The target is a bacterial YCII-related domain-containing protein.

Target sequence: MERGSRANPLHGGCDMKIFIWRHSKLYSSWSMFDEPHVYRDNYLQAEIVVLAGSPEEALELIGEDPQWNKEELRRIAPRVVELDQPAVVSKQIHFG

Starting minibinder: SMILARIRYLIRKAERYGAKASAYLLTRAYDPVMNGEAPSDEKVMAYLERMEESLNRIIARKLAQ

Predicted starting complex, target first:
């Protein structure tokens, strides 16, 4: 029972993952004119967290809300969290 | 320049309505444009158009409150 085997995701419905897109606009000026703009309104930081089987499925879910620009999100590599072991999914600190 | 004047106009507009994210993003664009460090006038104008569209939506929401 404890031989360290992970559940085999090849059994279909066990292959869900958490996809996390984050974008912060607090960086160098020359890149700002070409940086992604992933939400309709102006933002300093944007984050969206999606449970899905693939990045493509996650983007389709995000695109159901027209305020998000899924094509711009494609320019950002999401963080992928596998559901096969304990992990810290998110940590955010607001200093101020 | 006409681009710099537009940036200043949009900054003042954002500040007038308390649109802090818009004000920050527009302010950071000023120096690169002034110093000739922006990629092209076309890209700067596209950026400003997007910023203004967002700012106007934000203002409309604030006035509806």
């Amino acid at each position: 029972m404890e031989r360290g085997s992970r559940a085999n995701p090849l059994h279909g419905g066990c292959d869900m993952k958490i996809f996390i897109w984050r974008h912060s606009k607090l960086y160098s000026s020359w890149s700002m004119f070409d940086e992604p703009h992933v939400y309709r309104d102006n933002y300093l930081q944007a984050e969206i967290v999606v449970l899905a089987g693939s990045p493509e499925e996650a983007l389709e879910l995000i695109g159901e809300d027209p305020q998000w620009n899924k094509e711009e999100l494609r320019r950002i590599a999401p963080r992928v969290v596998e559901l096969d072991q304990p992990a810290v999914v998110s940590k955010q600190i607001h200093f101020g | 320049s006409m681009i710099l004047a537009r940036i200043r106009y949009l900054i003042r507009k954002a500040e007038r309505y308390g649109a802090k994210a818009s004000a920050y993003l527009l302010t950071r664009a000023y120096d690169p444009v002034m110093n000739g460090e922006a990629p092209s006038d076309e890209k700067v104008m596209a950026y400003l158009e997007r910023m203004e569209e967002s700012l106007n939506r934000i203002i409309a929401r604030k006035l509806a409150q």

Every complex described here was modeled, so both the structures and the binding outcomes are predictions rather than measurements.

Round 1 tried A21H/L25I, which was predicted to be severely damaging. In the starting design, the first reference, both helix 2 residues lay against the target's N42 and L44. The variant could not be placed reliably, so a poor fit of the histidine ring or the branched isoleucine is only a guess.

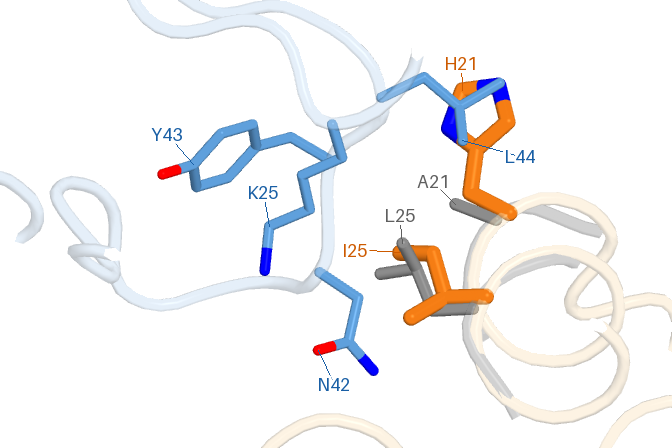
Binder substitutions L25I and A21H near target K25, N42, Y43 and L44, with old side chains gray, new ones orange and target residues blue. The close-ups each come from a single predicted structure, whose polar contacts are dashed; some don't hold up in repeat predictions, and the text doesn't count them.

In round 2, L25V/M51H/I58N left predicted affinity about the same. The shorter valine only grazed the target, while H51 on helix 3 added a hydrogen bond to target N42, and N58 made no lasting contact. Gains and losses may have canceled, and the reference stayed.

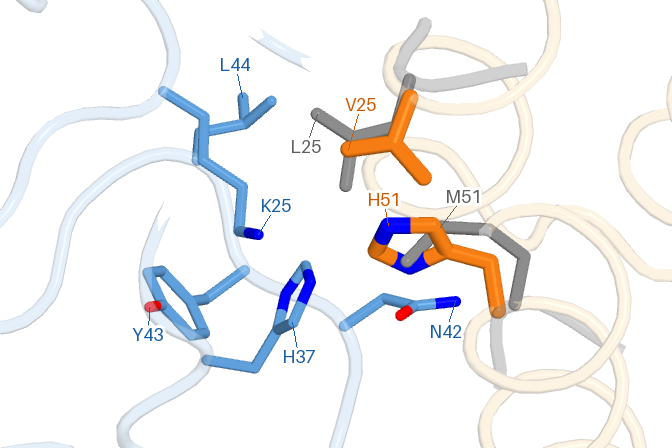
M51H and L25V near target K25, H37, N42, Y43 and L44.

Computed binding went down with P39E/Y47R/R61I in round 3. The binder's loop residue P39 lost its contact with target F33, and on helix 3, I61 gave up a salt bridge to target D41. R47 still touched F33 but left target M32 and brought a positive charge near target K25. Any of these could have hurt.

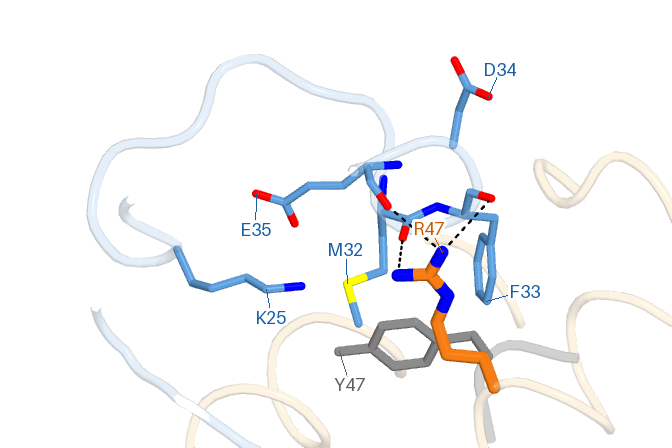
Y47R near target K25, M32, F33, D34 and E35.

Round 4's A21F/P32H/R57Q was expected to be a weaker binder. F21 touched only target L44, where alanine had also reached N42 and Y43. On helix 3, neutral Q57 lost the salt bridge to target D41 and a hydrogen bond to the R40 backbone. These losses apparently outweighed the closer packing of H32, on helix 2, against target M32 and F33.

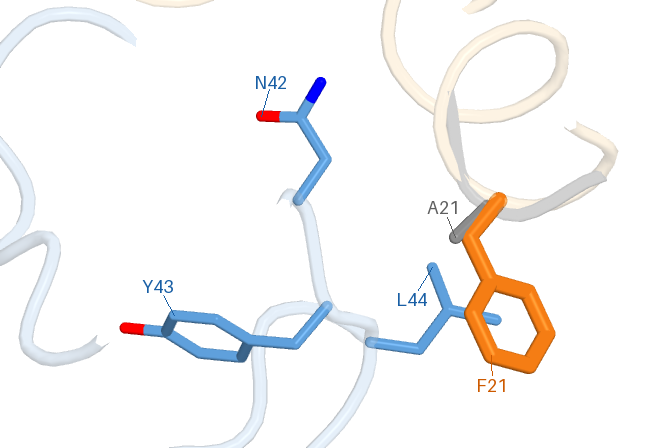
A21F near target N42, Y43 and L44.

Predicted affinity decreased in round 5, with A21V/A38V/S54E. Both valines kept the alanines' contacts. On helix 3, however, glutamate lost both of serine's hydrogen bonds to target N42, and binder R57 let go of target R40 and D41. A longer, acidic side chain beside D41 was the likeliest problem.

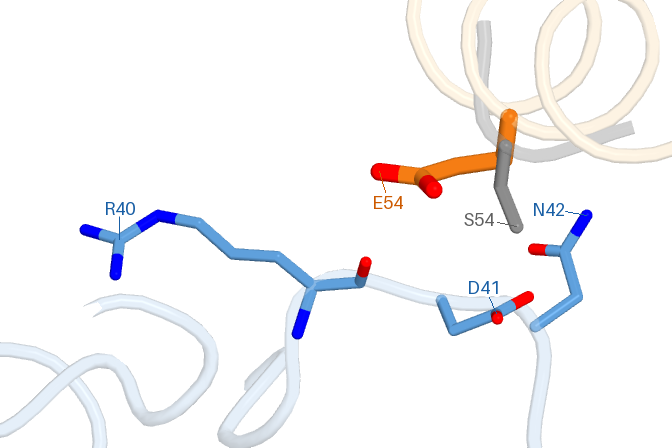
S54E near target R40, D41 and N42.

Round 6 brought A21I/R50Y/I58V, which was predicted to boost binding and became the reference. On helix 3, R50 had engaged only target H37. Tyrosine packed against H37 and R40 and hydrogen bonded to the backbone of target Y39 and D41, suggesting a good match for a ring with a polar tip. I21 kept alanine's partners and V58 had none, though no substitution was tested alone.

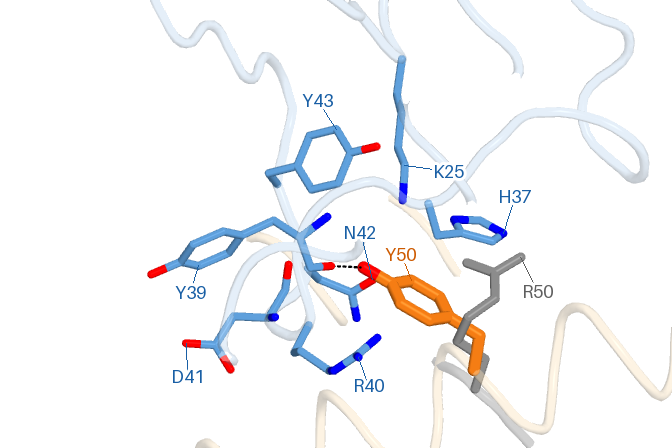
R50Y near target H37, Y39, R40, D41 and N42.

S22Q/E53A, in round 7, was predicted to diminish binding sharply. On helix 2, Q22 only brushed target N42, to which serine had hydrogen bonded, and binder Y50 lost its packing on target R40. Position 53 on helix 3 made no stable target contact either way, so the contacts hardly explained so large a drop.

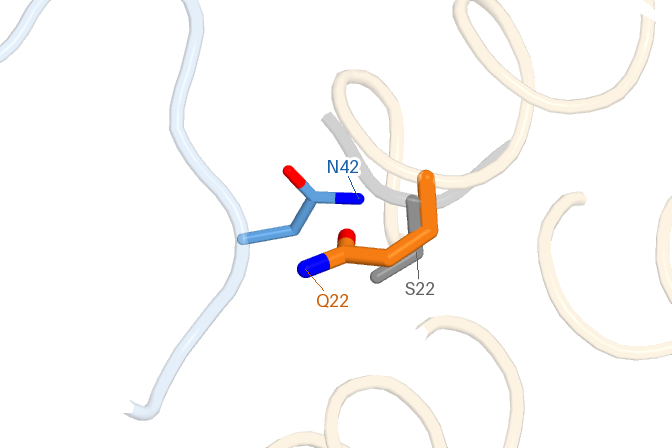
S22Q beside target N42.

Round 8 tested S22Q/M51T, and computed binding went up, making this the new reference. This time Q22 both hydrogen bonded to and packed against target N42, while T51 added a hydrogen bond where methionine had only packed. Polar partners from two helices plausibly suited that asparagine's amide. Glutamine was evidently acceptable at 22, with its effect depending on the accompanying substitution.

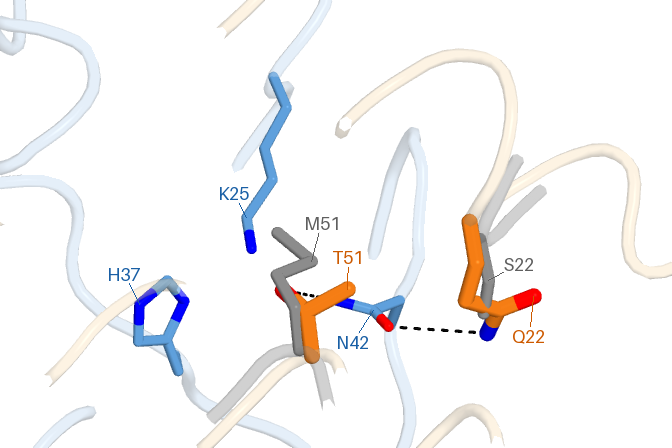
M51T and S22Q near target K25, H37 and N42.

In round 9, I21V/Y50R/S54E was expected to be a much weaker binder. No dependable complex emerged. The reference had used binder Y50 and S54 to hydrogen bond along the target's Y39 to N42 loop, and replacing both probably undid that network.

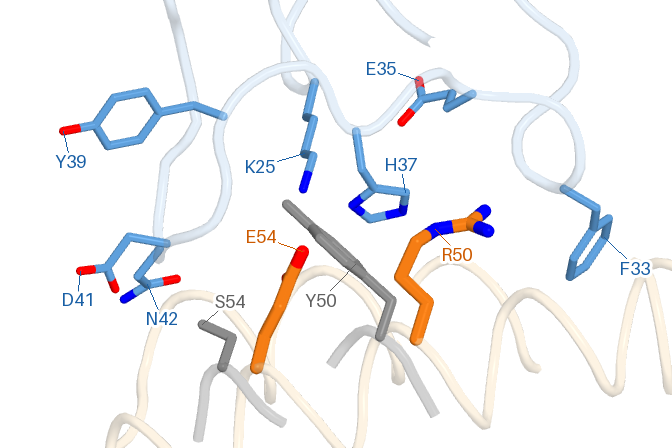
Y50R and S54E near target H37, Y39, D41 and N42.

Predicted affinity fell steeply with Q22E/R28K/Y50R in round 10. E22 and K28, both on helix 2, preserved their predecessors' contacts. R50 lost the hydrogen bonds to the backbone of target Y39 and D41 and sat near the positive target K25, while binder T51 lost its packing on target N42. That made the tyrosine's removal the main suspect.

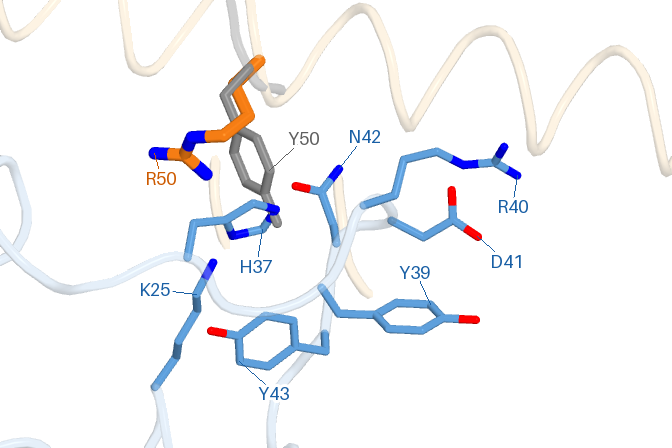
Y50R near target K25, H37, Y39, D41 and N42.

Round 11's Q22R/R28Q/A29S was predicted to be highly damaging. In the reference, these helix 2 positions had met target N42, K25 and M32, and F33, respectively. The variant's placement was too uncertain to assign blame, although a polar serine may be a poor neighbor for the F33 ring.

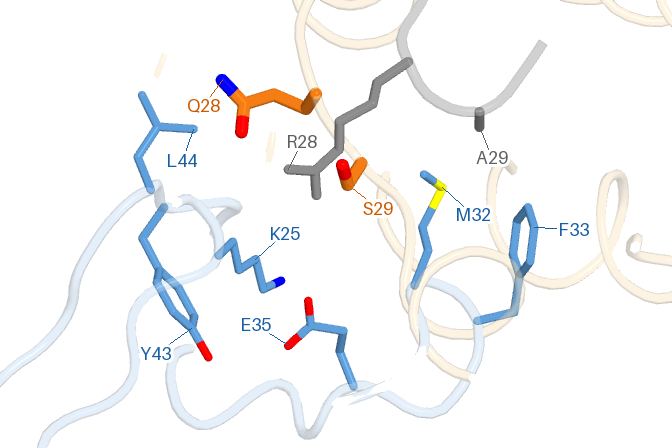
R28Q and A29S near target K25, M32 and F33, with the variant laid onto the earlier design's pose.

With Y24A/P32M/K43I in round 12, computed binding went far down. Trimming Y24 on helix 2 removed its packing against target L26 and L44. On helix 3, I43 traded lysine's salt bridge to target D34 for contact with F33. The binder's new methionine packed against target M32 and F33 but apparently could not compensate.

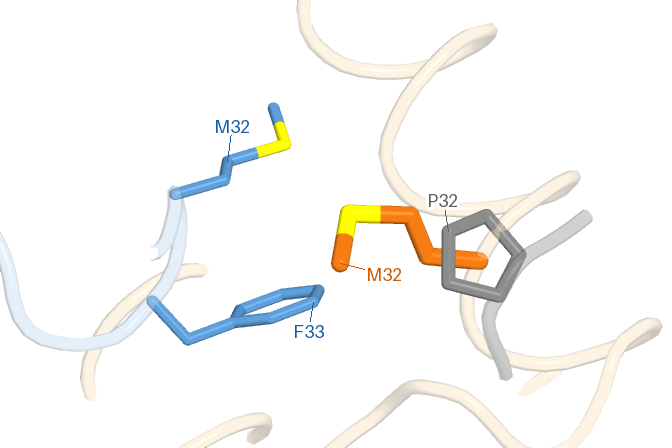
P32M beside target M32 and F33.

Round 13 combined R28K/K43L/S54E and was predicted to diminish binding greatly. No trustworthy pose was found. Leucine could not supply the charge that had paired with target D34, and glutamate again replaced the serine serving target N42, so either may have contributed.

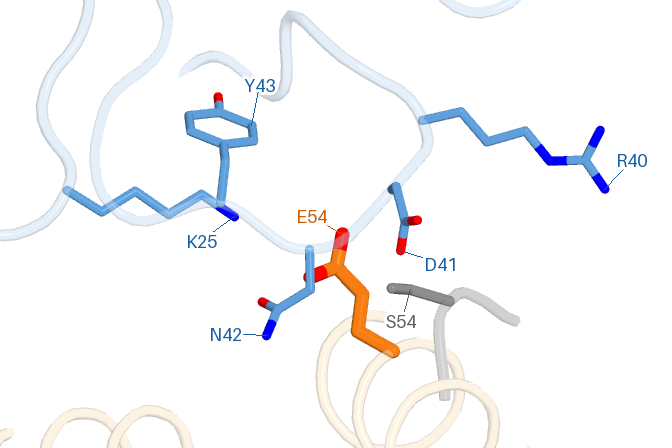
S54E near target R40, D41 and N42.

A29R/A38I, in round 14, was expected to be a far weaker binder. Both alanines, one on helix 2 and one in the following loop, had rested against target F33. Larger side chains may have crowded that ring, but the modeled complex was too uncertain to show it.

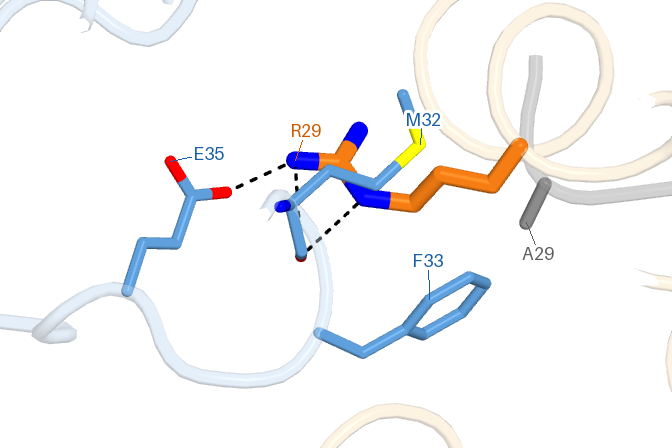
A29R near target M32, F33 and E35.

In round 15, R16K/R28V was predicted to be tolerated, with essentially no change, and the reference was kept. Position 16 on helix 1 stayed away from the target. V28 lost arginine's hydrogen bond to the target K25 backbone but still packed against target M32, which binder A29 and Y47 now also touched. That hydrogen bond therefore looked dispensable.

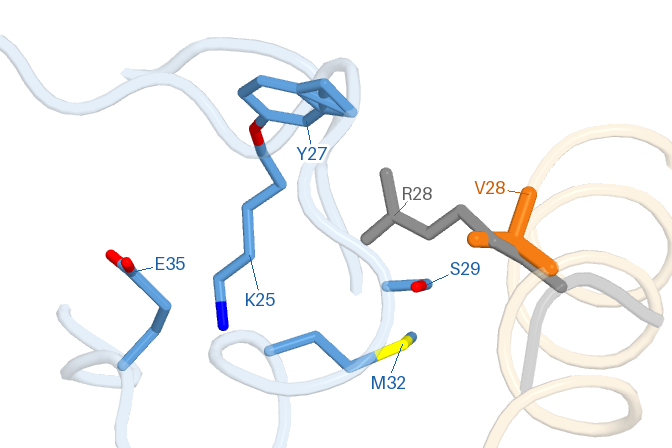
R28V near target K25, S29 and M32.

Predicted affinity decreased dramatically in round 16, with L25F/Y50F/S54G. Binder F25 reached more target residues than leucine had. F50 kept its packing but, lacking a hydroxyl, lost the hydrogen bonds to the backbone of target Y39 and D41, and G54 lost those to target N42. Extra nonpolar contact seemed no substitute for the two hydroxyls.

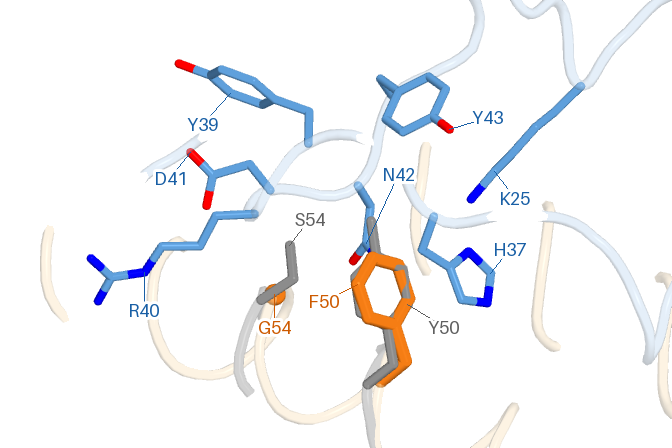
Y50F and S54G near target H37, Y39, D41 and N42.

Round 17 introduced P39E/K43T/R57N, and computed binding dropped heavily. E39 again lost touch with target F33, and T43 lost the salt bridge to target D34. N57 managed a hydrogen bond to target D41 but no salt bridge or contact with R40. Stripping positive partners from both aspartates was probably costly.

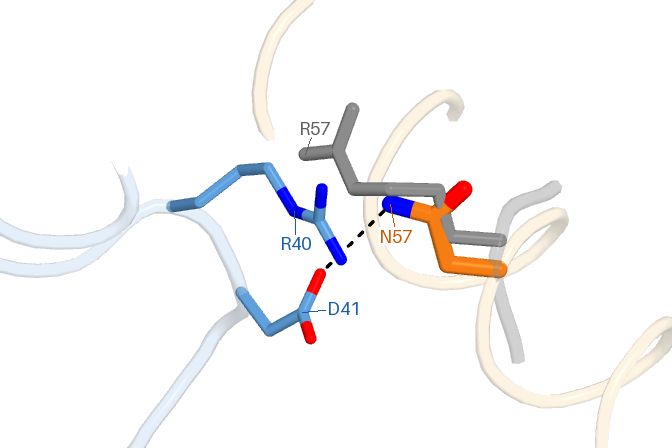
R57N beside target R40 and D41.

In round 18, A23V/R28V/P32V was predicted to be advantageous and became the reference. On helix 2, V23 made no steady target contact, V28 packed against target S29 and M32, and V32 packed against target S29 and F33, where proline had only skimmed the surface. R28V had been neutral alongside R16K, so P32V was a plausible source of the gain, although A23V or a joint effect could not be excluded.

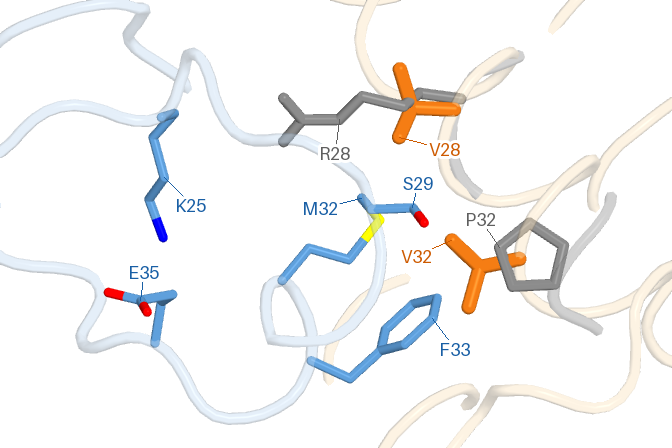
R28V and P32V near target S29, M32 and F33.

This was the best design overall, carrying A21I/S22Q/A23V/R28V/P32V/R50Y/M51T/I58V. It had a confidently modeled interface and was expected to be a much stronger binder than the start.

Final sequence: SMILARIRYLIRKAERYGAKIQVYLLTVAYDVVMNGEAPSDEKVMAYLEYTEESLNRVIARKLAQ

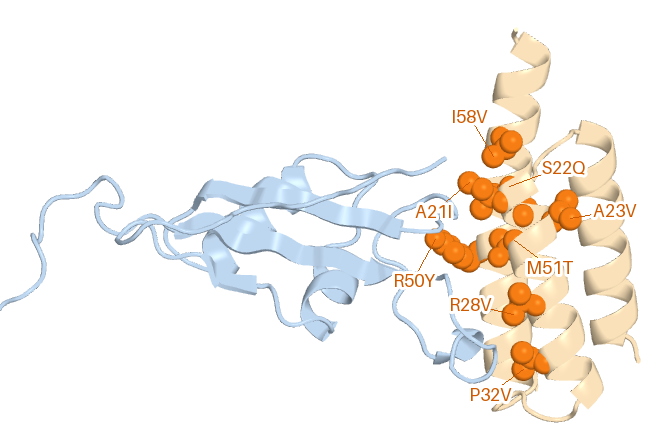
The whole final complex, with the target pale blue, the binder pale orange and side chains that differ from the start as orange spheres.

The predictions favor a binder that serves two parts of this target, though all the evidence came from combined substitutions. Around target M32 and F33, they favor compact nonpolar residues at binder positions 28, 29, 32, 33, 38, 39 and 44, together with the ring of Y47. Along the target's Y39 to N42 loop, they favor well-placed hydrogen bonding groups on the binder: Y50 for the backbone, and Q22, T51 and S54 for N42. Next to that loop, binder I21, Y24 and L25 cover target L44. Positive side chains complete the interface, with binder K43 pairing with target D34, and R57 and R61 with target D41.

The predictions argue against removing those positive charges, losing the hydroxyls at binder positions 50 and 54, or trimming Y24. They also disfavor arginine at 47 or 50 near target K25, glutamate at 39 or 54, and, more tentatively, rings at 21 or a bulky charged residue at 29.